# Mutating a nanobody against thioredoxin

The target was a gammaproteobacterial thioredoxin, from a family of small proteins known for thiol-disulfide exchange. The site combined a helix, neighbouring strands and loops, with several arginines among small nonpolar residues.

Target sequence: MAFARDAVAVEPEAASIAASEGWLLLEFGAPWCGHCIAAQPALQALADGQALAHVKVEDGKGRPLGRAFRVTLWPTVVLLHDGQERARVVRPRDSDDLGPLLAALARG

Starting nanobody: EVQLVESGGGVVQPGGSLRLSCVASRITVRDDQMAWYRQTPGNQRDWLATITIGGNELYADSVKGRFTVSRDNAKNTVYLQMNSLRPEDTALYYCRDDNYGYWGQGTLVTVSS

Backbone model:
């Protein structure tokens, strides 16, 4: 699965994320967040260009997954492989800000 | 407020080495993804290296094999070891906390023949 337009209706359990296989682009944010909106074109290009599974999760008070990933700013975008975090980016403005994710993907 | 203070910059001959330090306060570098960038006048900051929460090291192609990022959790410090320096490595070098998005003030590296 590639780029997700909408946040999932039900927040995934942390255990389900930890048990995931392959590459996963896990995005935390909110639909009203200006930085989140600004990041969407670059994230779409990445997810579609690399054929990454992409899960968009709304974060906020009482939302345990964002706390488990120590999300402090939106968007926070975490790249996982087999449930392990390989890199993250915070408030990427464009594809130039995705260097750490691309490097992690290339490393395998 | 997170504070990041870079040091270790200076003037070095081509082919020389420098080790930059970034001392962090109000965060624990073990728990965060930390990165190094550099900037020349009139240009965007260029990403160079990242040390992830899990301890993985990521590098831009321009510095692979020459630069090494590391951290010392006891000193709450991130390092950038720069070897085989070239005149084009002359720049202001910044440390960044990728979790909070804070930048240090930078430390100047000048590589001159």
């Amino acid at each position: 699965m590639a780029f997700a337009r909408d946040a999932v209706a039900v927040e995934p359990e942390a255990a389900s994320i930890a048990a995931s296989e392959g590459w996963l682009l896990l995005e935390f944010g909110a639909p009203w967040c200006g930085h989140c909106i600004a990041a969407q074109p670059a994230l779409q290009a990445l997810a579609d260009g690399q054929a990454l599974a992409h899960v968009k999760v709304e974060d906020g008070k009482g939302r345990p997954l964002g706390r488990a990933f120590r999300v402090t700013l939106w968007p926070t975008v975490v790249l996982l492989h087999d449930g392990q975090e390989r890199a993250r980016v915070v408030r990427p403005r464009d594809s130039d800000d995705l260097g750490p994710l691309l490097a992690a993907l290339a490393r395998g | 407020e997170v504070q990041l203070v870079e040091s270790g910059g200076g003037v070095v001959q081509p082919g020389g080495s420098l080790r930059l330090s970034c001392v962090a306060s109000r965060i624990t570098v073990r728990d965060d993804q930390m990165a190094w960038y550099r900037q020349t006048p009139g240009n965007q900051r260029d990403w160079l290296a990242t040390i992830t929460i899990g301890g993985n090291e990521l590098y831009a192609d321009s510095v692979k094999g020459r630069f090494t990022v590391s951290r010392d959790n006891a000193k709450n410090t991130v390092y950038l070891q720069m070897n085989s320096l070239r005149p084009e490595d002359t720049a202001l070098y910044y440390c960044r906390d990728d979790n909070y998005g804070y930048w240090g003030q930078g430390t100047l590296v000048t590589v001159s023949s």

Numbering runs sequentially along each chain and follows no antibody scheme. All structures and binding changes were computed, and none was confirmed by measurement.

Initially, the nanobody's framework residue Trp47 and Leu58 in its second binding loop, CDR2, rested on the target helix around Pro100 and Ala103. Gln33 in CDR1 met a strand at Ala87 and Arg88, while CDR3 reached the target loop at Thr72. Each round mutated the best design so far, called the reference. Mutated residues always belong to the nanobody.

## Round 1

The first round changed tyrosine 59 to phenylalanine in CDR2 and aspartate 98 to tryptophan in CDR3. The old residues only grazed the target's Ala103 and Val90, respectively.

The pair made predicted binding much weaker. No reliable binding pose emerged. Tryptophan's bulk may have been hard to accommodate, but neither mutation was tested alone.

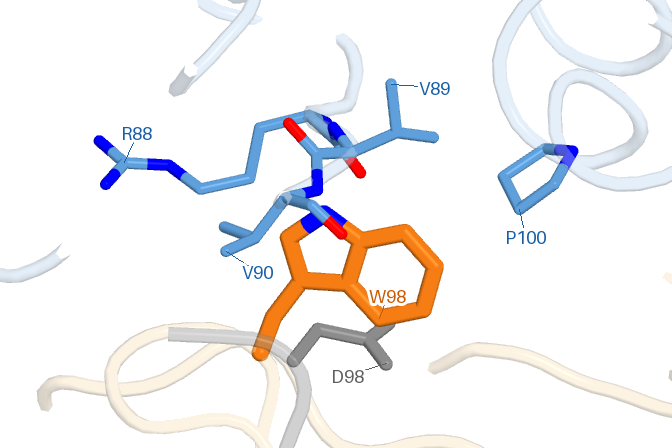
Aspartate 98 to tryptophan, overlaid on the reference pose near target Arg88, Val90 and Pro100, with the old side chain gray, the new one orange and target residues blue. Here and below, any dashes link polar atoms that lie close in one sampled model; the text follows the consensus of the predictions, so the two can differ.

## Round 2

Next came aspartate 31 to asparagine in CDR1 and leucine 58 to isoleucine. Asp31 brushed the target's Arg70, while Leu58 lay against its Pro100, Ala103 and Ala104.

In the model, this mutant looked like a large step backward. Its placement was uncertain. Losing a charge near arginine, or moving a branch closer to the backbone at position 58, could have been responsible.

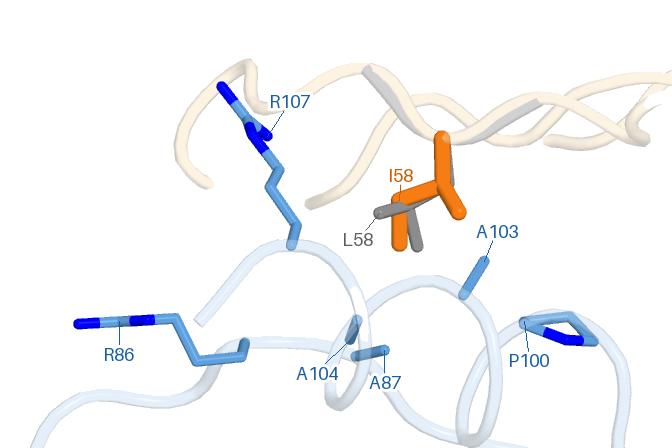
Leucine 58 to isoleucine, overlaid on the reference pose near target Pro100, Ala103 and Ala104.

## Round 3

Two CDR2 mutations followed, threonine 50 to valine and asparagine 56 to aspartate. Thr50 made slight contact with the target's Pro100, as did Asn56 with its Arg86 and Arg107.

Compared with the reference, predicted binding was much stronger, and both mutations were carried forward. Val50 packed against Pro100, and Asp56 lay against Arg107 and formed a salt bridge with it. The nanobody's Asn99 gained contact with target Arg88, while its Glu57 lost a backbone hydrogen bond to Arg107.

Both substitutions preserved shape while changing chemistry: a methyl replaced a hydroxyl beside nonpolar proline, and a negative charge appeared beside arginine. Either or both could explain the gain.

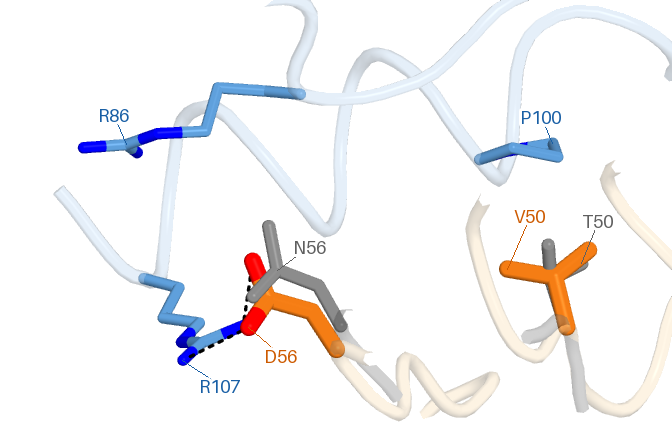
Threonine 50 to valine and asparagine 56 to aspartate, with target Arg86, Pro100 and Arg107.

## Round 4

This round combined valine 50 to leucine with arginine 96 to threonine in CDR3. Val50 had rested on target Pro100, and Arg96 had hydrogen-bonded to the backbone of target Val90.

Against the reference, the pair likely lost heavily on binding. The model could not place it dependably. Leucine may have crowded the proline, or threonine may have been too short to replace arginine.

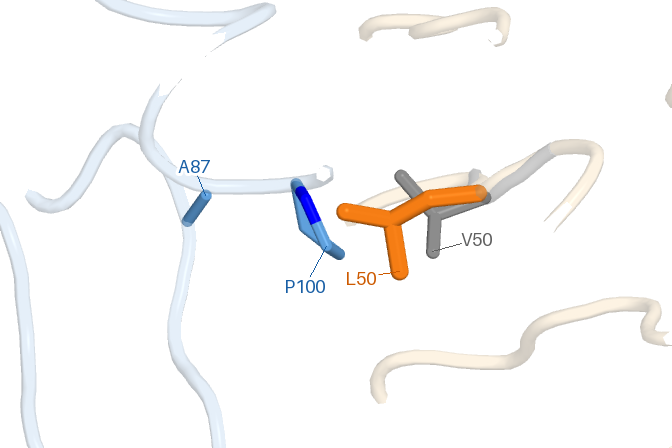
Valine 50 to leucine, overlaid on the reference pose beside target Ala87 and Pro100.

## Round 5

Glutamine 33 to glutamate was tested alone. Gln33 packed against the target's Ala87 and Arg88 and hydrogen-bonded to the Arg88 backbone.

The mutation made computed binding far weaker. No convincing complex formed. Glutamate has glutamine's shape but cannot normally donate a hydrogen bond, which suggested that the strand needed an amide donor here. The target's nearby Glu85 may also have repelled the charge.

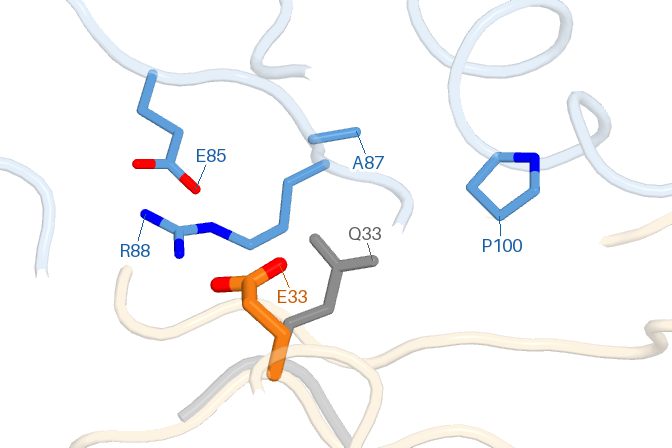
Glutamine 33 to glutamate, overlaid on the reference pose near target Glu85, Ala87 and Arg88.

## Round 6

Glutamine 33 to methionine was paired with aspartate 56 to valine. The old residues held the target's Arg88 backbone and Arg107 side chain, respectively.

The mutant looked like a major setback in the prediction. It had no trustworthy pose. Nonpolar side chains could reproduce neither the hydrogen bond nor the salt bridge, and either loss might have sufficed.

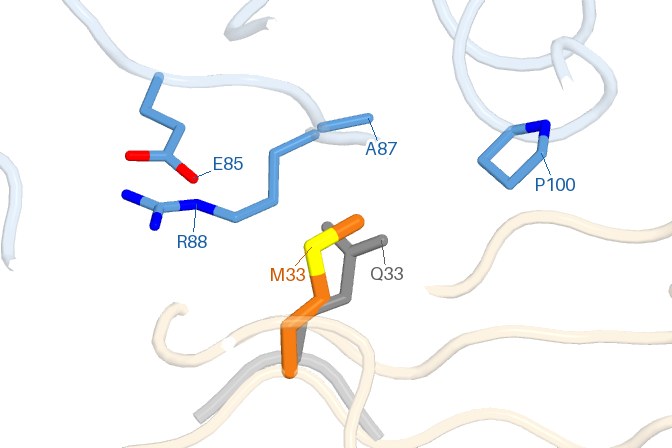
Glutamine 33 to methionine, overlaid on the reference pose near target Ala87 and Arg88.

## Round 7

The mutations were valine 50 to glutamine and, in CDR3, tyrosine 100 to asparagine. Val50 contacted target Pro100, while Tyr100 lay on target Thr72 and hydrogen-bonded to Arg70.

Relative to the reference, modelled binding was much weaker. The pose was unreliable. A longer, polar group beside proline and the removal of an aromatic ring were both plausible causes.

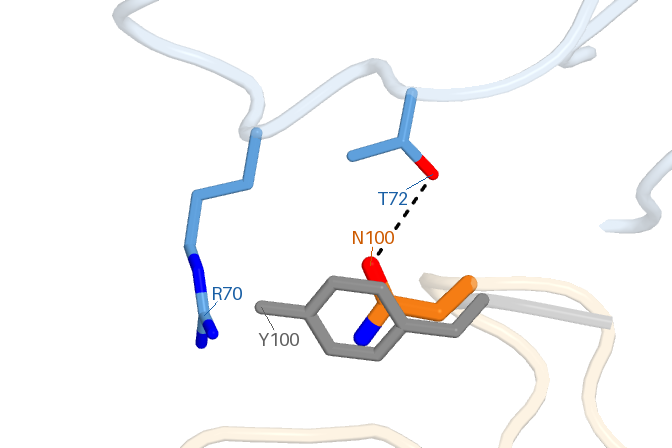
Tyrosine 100 to asparagine, with target Arg70 and Thr72.

## Round 8

A single CDR3 mutation changed asparagine 99 to valine. Asn99 touched target Arg88 and bonded through its own backbone to target Thr72.

Against the reference, valine likely won on binding, and it was carried forward. Val99 kept both contacts and added packing against target Arg70. Arginine has a hydrocarbon stem beneath its charged tip, which probably suited a compact nonpolar neighbour.

Elsewhere, the nanobody's framework Gln44 gained a hydrogen bond to target Arg93. Three nanobody residues lost interactions: Asp32 its salt bridge to Arg70, Val50 its packing on Pro100, and Arg96 its bond to the Val90 backbone.

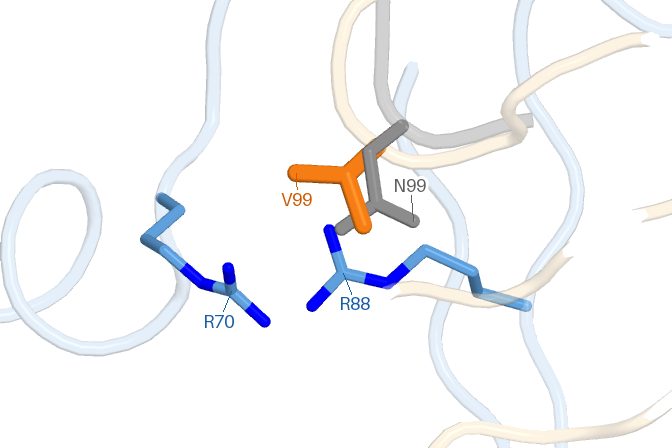
Asparagine 99 to valine, with target Arg70 and Arg88.

## Round 9

In CDR2, the round changed threonine 52 to glutamate. Thr52 only skimmed the target's Arg86 and Ala87.

This made predicted binding much weaker. The mutant could not be positioned with confidence. The sparse original contacts did not explain the loss, but a nearby arginine was evidently no guarantee that an acid would help.

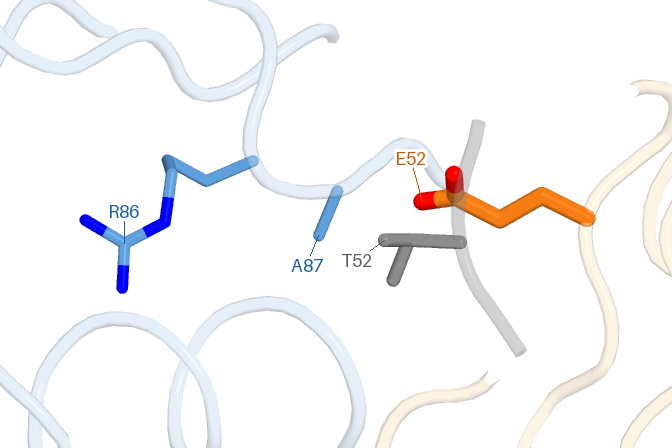
Threonine 52 to glutamate, with target Arg86 and Ala87.

## Round 10

Glycine 101 to alanine added a methyl group in CDR3, where the glycine lightly touched target Leu73.

The modelled mutant looked about as good as the reference and was not kept. Ala101 grazed Leu73 and Val90, while the nanobody's Gln33 and Thr52 gained packing on target Ala87 and Arg86, respectively. The methyl apparently fitted but buried too little surface to matter.

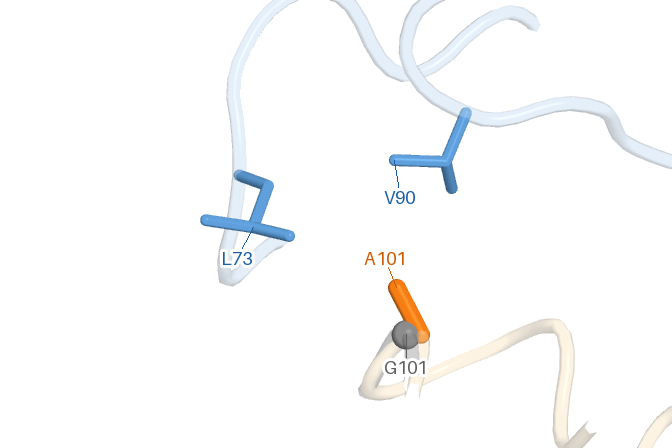
Glycine 101 to alanine, with target Leu73 and Val90.

## Round 11

Arginine 96 to isoleucine accompanied valine 99 to glutamine. Arg96 now only brushed target Val90, whereas Val99 packed against target Arg70 and Arg88 and kept its backbone bond to Thr72.

Beside the reference, computed binding was far weaker. No dependable pose was found. Glutamine may have been too long for position 99, although the loss of Arg96 could equally have mattered.

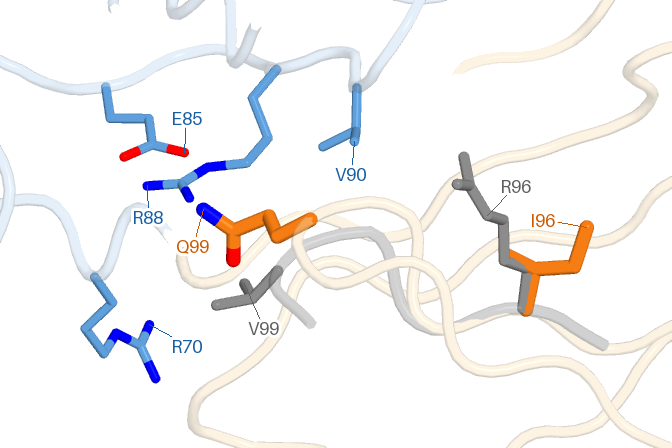
Arginine 96 to isoleucine and valine 99 to glutamine, overlaid on the reference pose near target Arg70, Arg88 and Val90.

## Round 12

Glutamine 33 to glutamate returned alongside valine 99 to arginine. Gln33 bonded to the target's Arg88 backbone, and Val99 touched its Arg70 and Arg88.

The pair likely lost to the reference on binding, by a wide margin. Its placement was doubtful. A new arginine among arginines invited repulsion, but Glu33 alone had caused a similar loss in round 5.

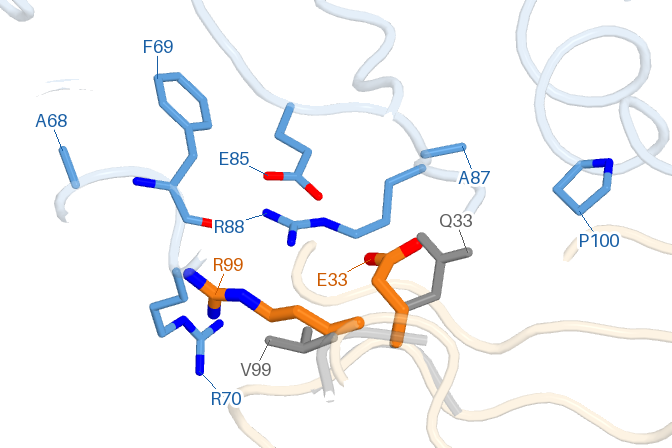
Glutamine 33 to glutamate and valine 99 to arginine, overlaid on the reference pose near target Arg70, Glu85 and Arg88.

## Round 13

Two aromatics entered CDR3 through arginine 96 to tryptophan and valine 99 to phenylalanine. The old residues grazed target Val90 and packed against target Arg70 and Arg88, respectively.

Together they made predicted binding much weaker. No credible arrangement emerged. Aromatic rings can stack on arginine, but one or both may have lacked room here.

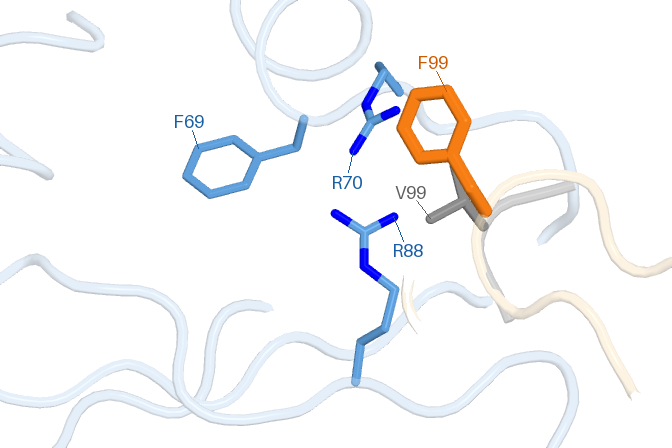
Valine 99 to phenylalanine, overlaid on the reference pose near target Phe69, Arg70 and Arg88.

## Round 14

Aspartate 56 to glycine was combined with leucine 58 to valine. In this reference, Asp56 formed salt bridges with both Arg86 and Arg107 of the target, and Leu58 covered its Ala103 and Ala104.

The prediction looked like a long step backward. The complex was poorly defined. Shortening both side chains probably sacrificed charge pairing, helix packing or both.

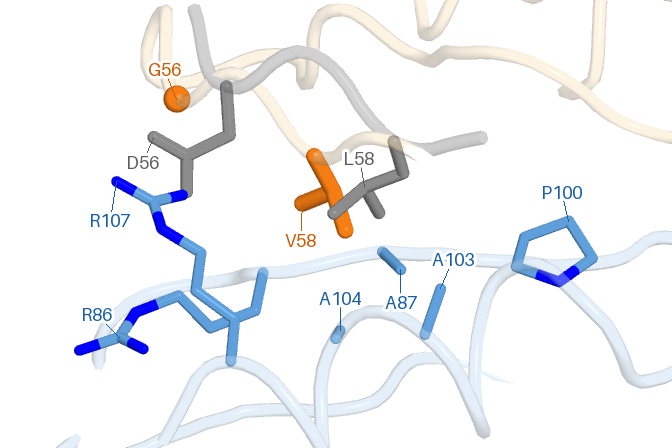
Aspartate 56 to glycine and leucine 58 to valine, with target Arg86, Ala103, Ala104 and Arg107.

## Round 15

This round joined glutamine 33 to tyrosine with aspartate 56 to alanine. Gln33 had bonded to the target's Arg88 backbone, and Asp56 had bridged its Arg86 and Arg107.

Compared with the reference, expected binding was much weaker. No pose could be trusted. Tyrosine can donate a hydrogen bond, but probably not from the same spot as glutamine, and alanine offered no charge. Their effects could not be separated.

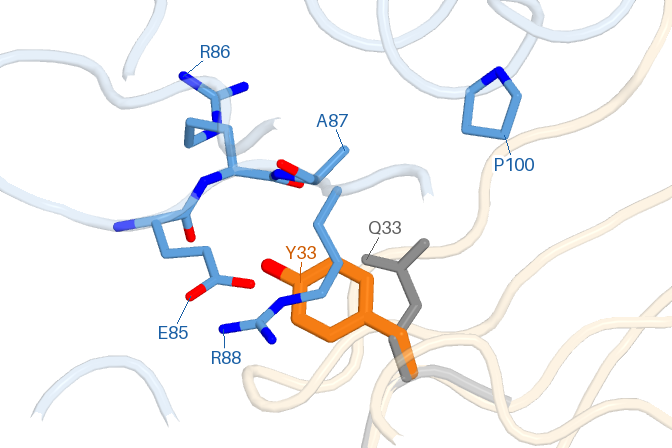
Glutamine 33 to tyrosine, overlaid on the reference pose near target Arg86, Ala87 and Arg88.

## Round 16

Aspartate 56 to valine was now tested alone, at the residue paired with the target's Arg86 and Arg107.

Against the reference, valine likely lost badly on binding. The model found no secure placement. This isolated position 56 and suggested that, unlike position 99, it needed a polar partner for its arginines.

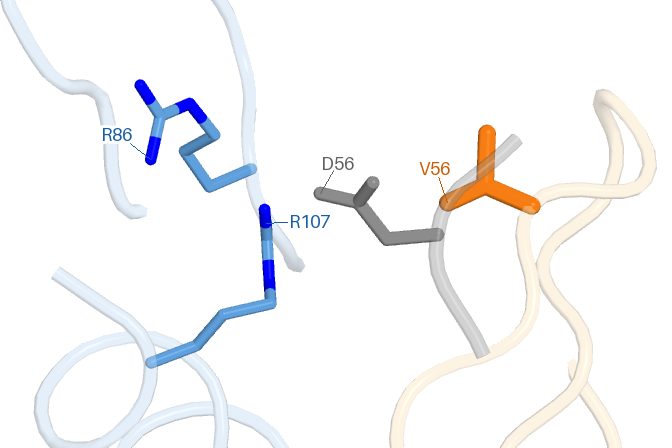
Aspartate 56 to valine, with target Arg86 and Arg107.

## Round 17

Aspartate 56 to glutamine put a longer, neutral amide in place of the acid bridging target Arg86 and Arg107.

The mutation made modelled binding far weaker. The nanobody shifted position, and Gln56 made no consistent target contact. Polarity alone seemed insufficient. Since the starting design had bound in the model with asparagine here, length may have mattered as well as charge.

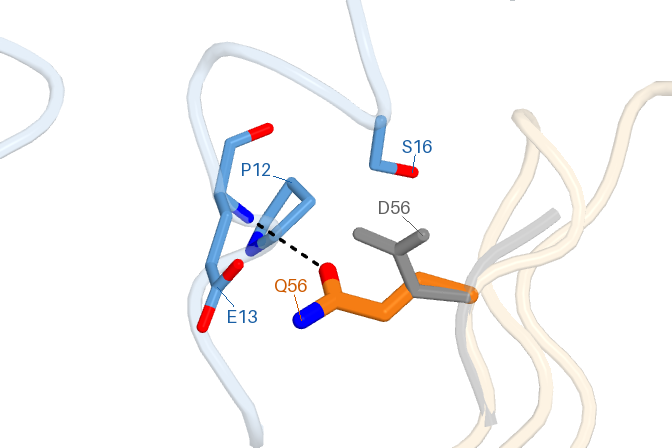
Aspartate 56 to glutamine, with the reference nanobody overlaid on the mutant's pose near target Pro12, Glu13 and Ser16.

## Round 18

Glutamate 57 to aspartate shortened a CDR2 residue whose backbone was again hydrogen-bonded to target Arg107.

In the prediction, the mutant looked essentially level with the reference and was not kept. Asp57 retained the backbone bond and gained a salt bridge to Arg107, but neighbouring Asp56 lost its own. The nanobody's Gln33 also gained packing on target Ala87. The arginine had apparently just exchanged partners.

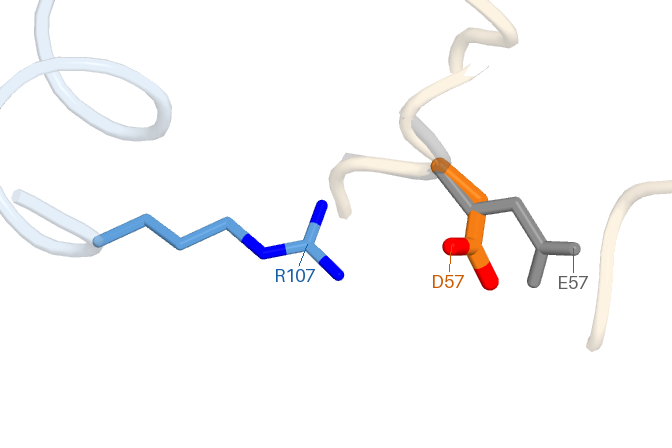
Glutamate 57 to aspartate, with target Arg107.

## What the target wanted from a binder

The best design came from round 8 and carried threonine 50 to valine, asparagine 56 to aspartate and asparagine 99 to valine. It was predicted to bind far better than the start, with a confidently modelled interface.

Final nanobody: EVQLVESGGGVVQPGGSLRLSCVASRITVRDDQMAWYRQTPGNQRDWLAVITIGGDELYADSVKGRFTVSRDNAKNTVYLQMNSLRPEDTALYYCRDDVYGYWGQGTLVTVSS

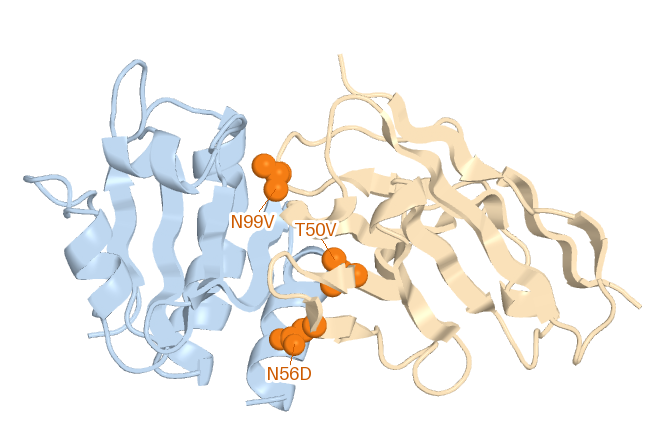
The final complex, with the target pale blue, the nanobody pale orange and side chains that differ from the start as orange spheres.

The predictions favored a short acid at nanobody position 56, facing target Arg86 and Arg107, and glutamine at 33, bonded to the Arg88 backbone. At 99 they favored compact, nonpolar valine against Arg70 and Arg88.

The nanobody's Trp47 and Leu58 supplied nonpolar cover for the target helix, and its Tyr100 rested on Thr72. Its Gln44 bonded to Arg93, and the backbones of Asp31, Glu57 and Val99 bonded to Arg70, Arg107 and Thr72, respectively. The individual worth of these contacts remained uncertain, as did that of Val50.

The predictions argued against glutamate at 33 or 52, and against valine or glutamine at 56. Larger residues at 50 and 99 and replacements at 58, 96 and 100 also fared poorly, though only in pairs. Overall, the models favored small changes that matched each part of the site: a short acid for the arginine pair, an amide for the exposed backbone and modest nonpolar side chains for packing.